A histidine sits on one strand of this site, its ring able both to hydrogen bond and to pack against other side chains. It belongs to a WGR domain-containing protein from a Thorarchaeota archaeon, and the binder is an antibody Fv, numbered sequentially along each chain. Every structure and binding outcome here is predicted by computation, not measured.

Target: MGTNSKSTGQLIQVNPINGTQQFWNGELNGKSVTIHFGKVGTPGHRGSREFPSANAAEQFLALRVRQKLEEGYKPLPLRNNRR

Starting design: VH: EVKLVESGGGLVQPGGSLRLSCATSGFTFSEYNMAWVRQPPGKALEWLAFINDEEIFGTTDYSASVKGRFTISRDNSQSILYLQMNTLRAEDSATYYCARANRVDDDLDYWGQGTLVTVSA VL: QVLMTQTPLSLPVSLGDQASISCRSSQSLKDLYGKSYLEWYLQKPGQSPKLLIYKASERASGVPDRFSGSGSGTDFTLKISRVEAEDLGVYYCFQNFYSPGTFGGGTKLEIK

The starting design, which has no reliable pose on the target, is the first reference. Binder residues are labelled heavy or light.

## Variant 1

Heavy E54Y and I56D in CDR-H2, with heavy V104H in CDR-H3, give a poorer predicted binder. Negative charge moves along CDR-H2 and two aliphatic side chains turn polar, but without a dependable pose, contacts cannot explain the result.

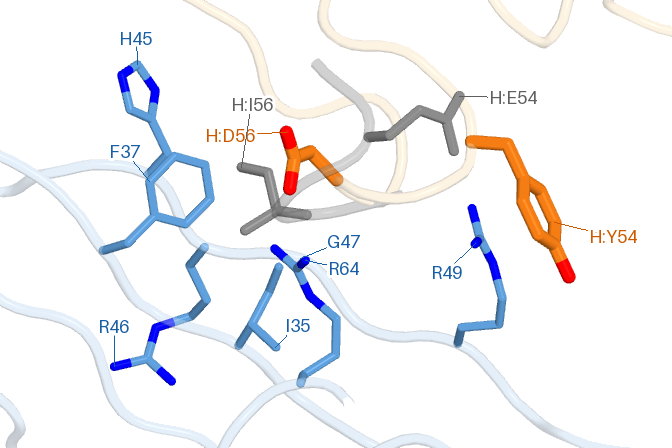
Heavy I56D and E54Y with target Ile35, His45 and Arg49, old side chains in gray, new ones in orange and the target in blue. The close-ups each come from a single predicted structure, whose polar contacts are dashed; only those that persist from model to model count as bonds in the text.

## Variant 2

With heavy N33T (CDR-H1), heavy D53G (CDR-H2) and light Y33W (CDR-L1), the Fv is a poorer predicted binder. Its placement remains uncertain, and the three effects cannot be separated.

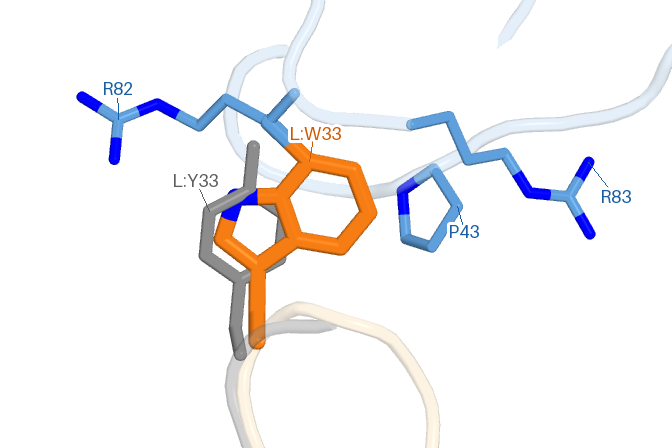
Light Y33W with target Pro43, Arg82 and Arg83, the old binder laid onto the new pose.

## Variant 3

Heavy F50T in CDR-H2 and light K55D in CDR-L2 leave predicted binding about the same. Removing a ring and reversing a charge yields no settled pose, so the reference stays.

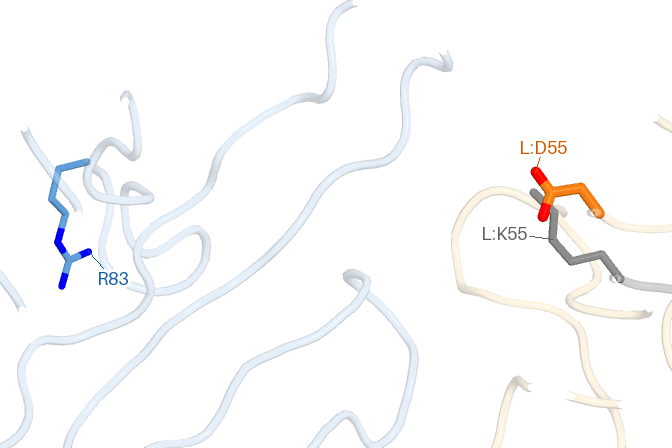
Light K55D with target Arg83.

## Variant 4

Combining heavy F57A (CDR-H2), heavy D105E (CDR-H3) and light Y98H (CDR-L3) makes a poorer predicted binder. Alanine gives up a large hydrophobic surface, but there are no trustworthy contacts to tie the loss to it.

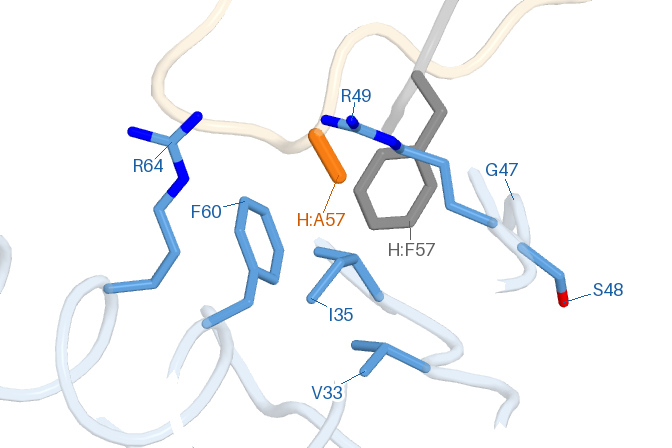
Heavy F57A with target Val33, Ile35, Arg49 and Phe60.

## Variant 5

Heavy V104I alone is a poorer predicted binder. It adds just one carbon in CDR-H3, and the unresolved pose offers no explanation.

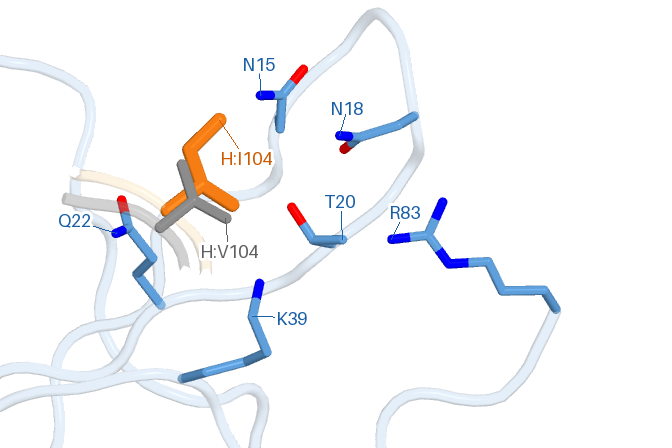
Heavy V104I with target Thr20, Gln22 and Lys39.

## Variant 6

Heavy R103I in CDR-H3, paired with light Y37T in CDR-L1, also gives a poorer predicted binder. A positive charge and an aromatic ring go together, and the Fv still has no clear placement.

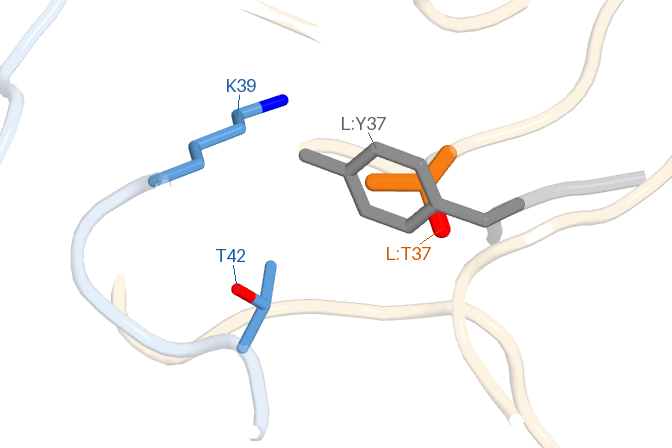
Light Y37T with target Lys39 and Thr42.

## Variant 7

The variant carrying heavy I56L, heavy D105G and light Y37S is a poorer predicted binder. Its pose is too uncertain to say why, and the starting design remains the reference.

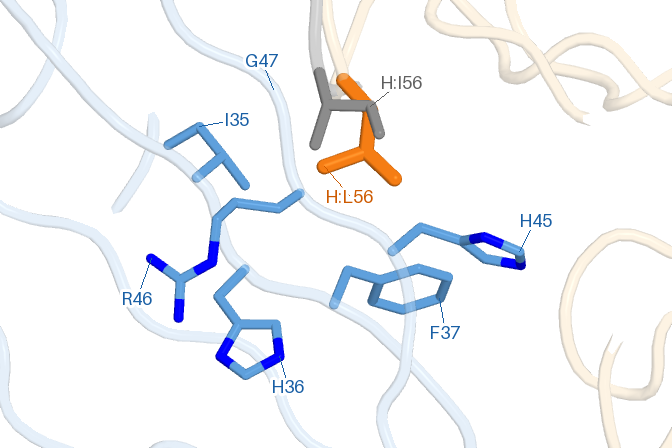
Heavy I56L with target Ile35, Phe37 and His45.

## Variant 8

Heavy I56V produces a far better predicted binder and becomes the reference. The Fv now has a defined pose, with heavy Val56 packed against target Ile35, His45 and Arg46.

Valine keeps isoleucine's beta branch but is one carbon shorter, which plausibly lets CDR-H2 lie closer against the target's strands. The aspartate and leucine tried here came with other mutations, so only the comparison with isoleucine is clean.

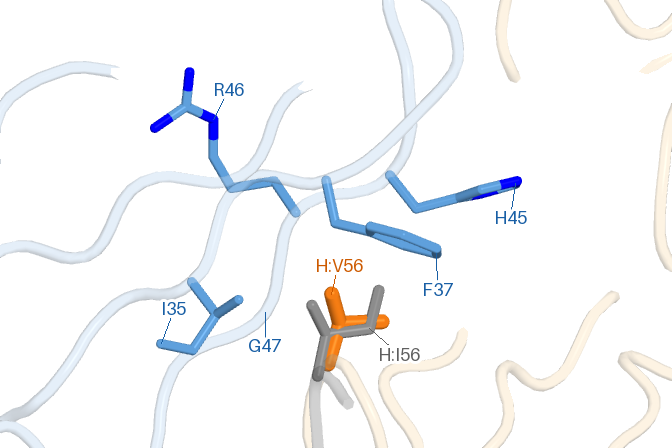
Heavy I56V with target Ile35, His45 and Arg46.

## Variant 9

Heavy D106L, in CDR-H3, is a far poorer predicted binder. In the reference, heavy Asp106 hydrogen bonds to target His45. Leucine's side chain cannot do that, and the Fv loses its defined pose. The likely reading is that pairing the carboxylate with the histidine ring anchors the interface.

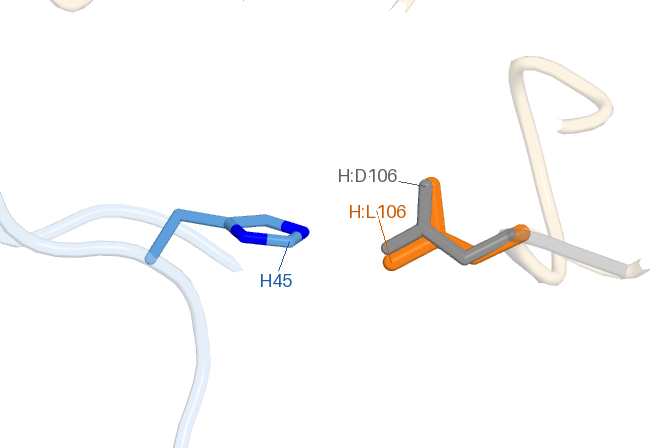
Heavy D106L with target His45, the variant laid onto the earlier design's pose.

## Variant 10

Together, heavy V104I, light Y33L and light S99K make a better predicted binder, and all three enter the reference. Heavy Ile104 only grazes target Lys39, as valine did. Light Tyr33 hydrogen bonded to target Gln21 and packed against Val40, whereas leucine just brushes Val40. In CDR-L3, light Lys99 reaches the edge of target His45, where serine had no lasting contact.

These faint contacts do not account for the gain. Heavy V104I was unfavorable alone in the starting design, so either its effect depends on context or its companions outweigh it.

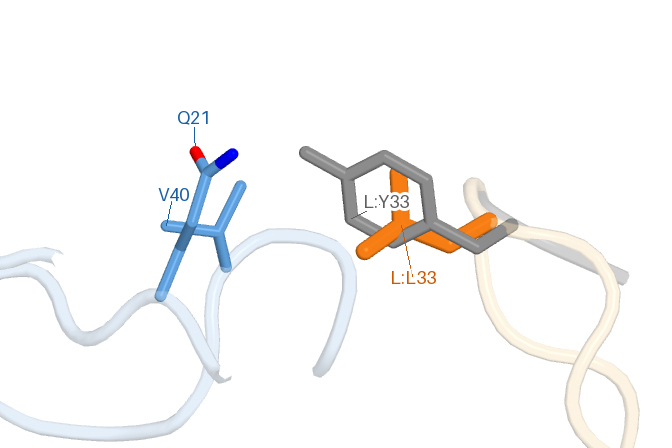
Light Y33L with target Gln21 and Val40.

## Variant 11

A far poorer predicted binder results from heavy N33F. The asparagine hardly touched target His45, while phenylalanine packs against both His45 and Phe37, and heavy Val56 also picks up Phe37.

Elsewhere, heavy Glu54 loses its salt bridge to target Arg49, heavy Phe57 leaves target Val33, and light Asp31 leaves target Thr42. The ring probably wedges into a space suited to something smaller, shifting the neighboring loops. Extra local packing can come at the expense of the wider fit.

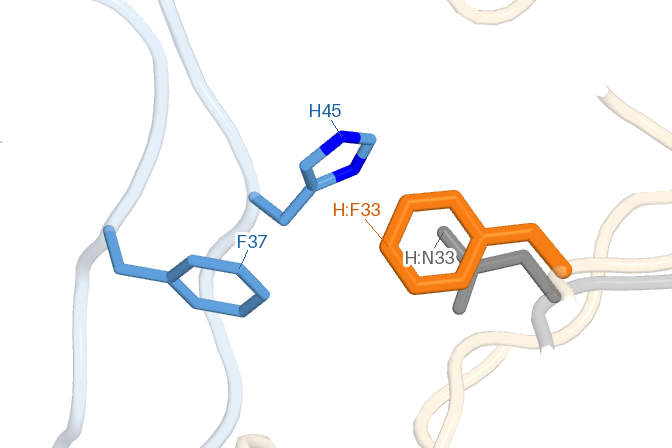
Heavy N33F with target Phe37 and His45.

## Variant 12

Light N96G, in CDR-L3, yields a poorer predicted binder. Neither residue makes steady contact with the target, so any cost is presumably indirect, perhaps because glycine loosens the loop.

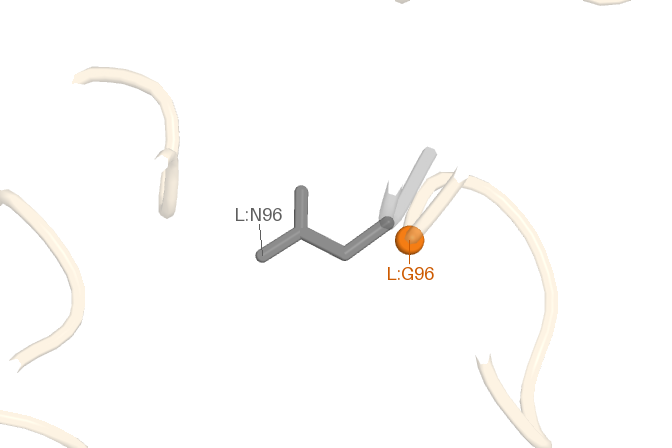
Light N96G, with no target residue close enough to be drawn.

## Variant 13

Light L33Y restores the original tyrosine and is neither a better nor a poorer predicted binder. The ring packs more fully against target Val40 and light Tyr98 gains target Pro43, but light Asp31 loses target Thr42.

The position seems to tolerate either residue, which suggests that leucine was not the main source of the gain in variant 10. The reference keeps light Leu33.

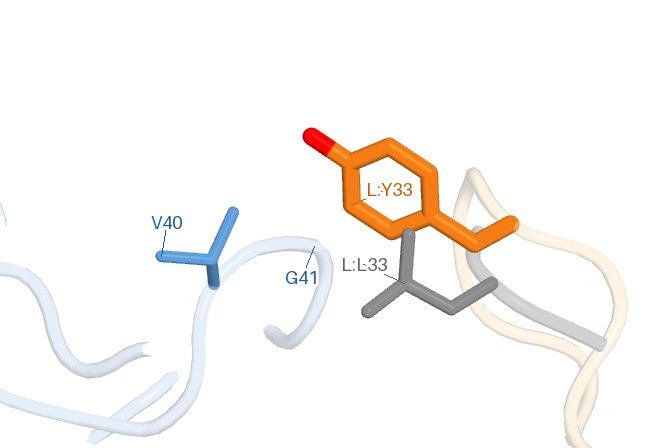
Light L33Y with target Val40 and Gly41.

## Variant 14

Two CDR-L1 mutations, light L32S and Y37E, give a better predicted binder and are carried forward. Light Ser32 keeps the main-chain hydrogen bond that leucine made with target Gly41, and trades leucine's packing for a further hydrogen bond to that backbone. A glycine leaves its backbone accessible to a small hydroxyl group.

Light Glu37 replaces tyrosine's hydrogen bond to target Lys39 with a salt bridge, while still packing against Thr42. Nearby, heavy Asp105 now packs against target Lys39, heavy Ile104 meets target Thr20, and light Asp31 moves from target Thr42 to Gly41. Both mutations make chemical sense, but their shares of the gain are unknown.

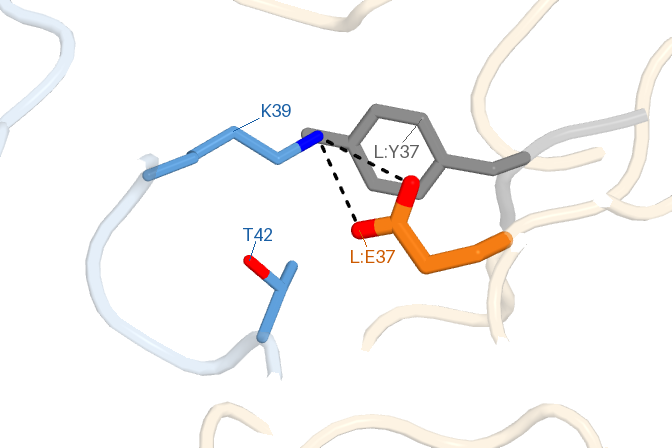
Light Y37E with target Lys39 and Thr42.

## Variant 15

Heavy N33F, heavy D107F and light F97L add up to a far poorer predicted binder. Heavy Phe33 again presses against target Phe37 and His45, and heavy Val56 again gains Phe37. Heavy position 107, in CDR-H3, has no stable target contact either way. In CDR-L3, light Leu97 packs against target Thr42 and Pro43 as phenylalanine did, though light Glu37 loses Thr42.

Heavy N33F was very costly alone and may suffice to explain this result, leaving the other two mutations unjudged.

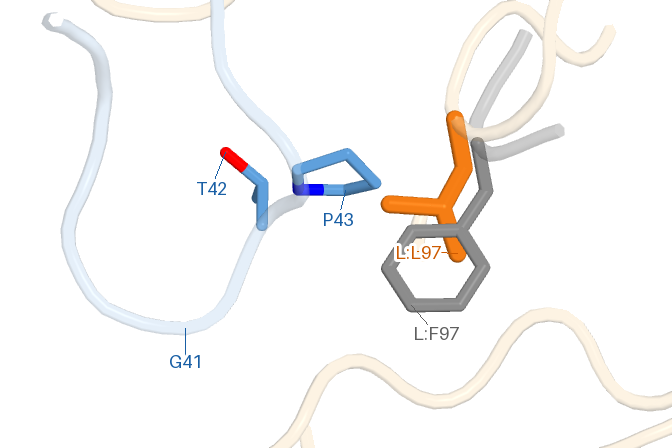
Light F97L with target Gly41, Thr42 and Pro43.

## What the target wants

The best design is variant 14, a far better predicted binder than the start, with a confidently modelled interface. It carries heavy I56V and V104I, and light L32S, Y33L, Y37E and S99K.

Final design: VH: EVKLVESGGGLVQPGGSLRLSCATSGFTFSEYNMAWVRQPPGKALEWLAFINDEEVFGTTDYSASVKGRFTISRDNSQSILYLQMNTLRAEDSATYYCARANRIDDDLDYWGQGTLVTVSA VL: QVLMTQTPLSLPVSLGDQASISCRSSQSLKDSLGKSELEWYLQKPGQSPKLLIYKASERASGVPDRFSGSGSGTDFTLKISRVEAEDLGVYYCFQNFYKPGTFGGGTKLEIK

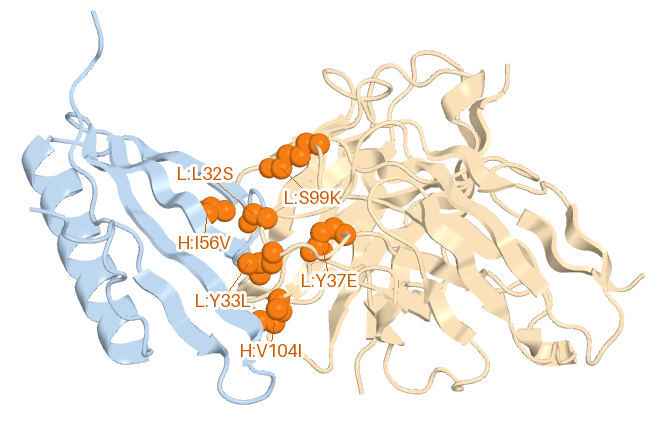
The final complex, with the target pale blue, the binder pale orange and side chains that differ from the start as orange spheres.

The predictions favor a close, polar fit around target His45, with hydrogen bonds from heavy Asp106 and Asn52 and packing from heavy Phe50. Beside it, they favor a compact valine at heavy 56. Heavy Phe57 covers the patch around target Val33, Ile35 and Phe60, although it was never mutated alone.

The modelled interface meets the target's positive charges with acids: heavy Glu54 at Arg49, heavy Glu55 at Arg64 and Lys68, and heavy Asp105 and light Glu37 at Lys39. Heavy Glu55 also lies against target Trp24 and Phe37. Light Lys55 leaves a like charge near target Lys39, and its replacement was tested only before a pose emerged. Along the target loop from Val40 to Pro43, the favored design uses light Ser32 for backbone hydrogen bonds, and light Leu33 and Phe97 for packing.

The predictions argue against a bulky ring at heavy 33, the longer isoleucine at heavy 56, a hydrophobic replacement for heavy Asp106, and glycine at light 96.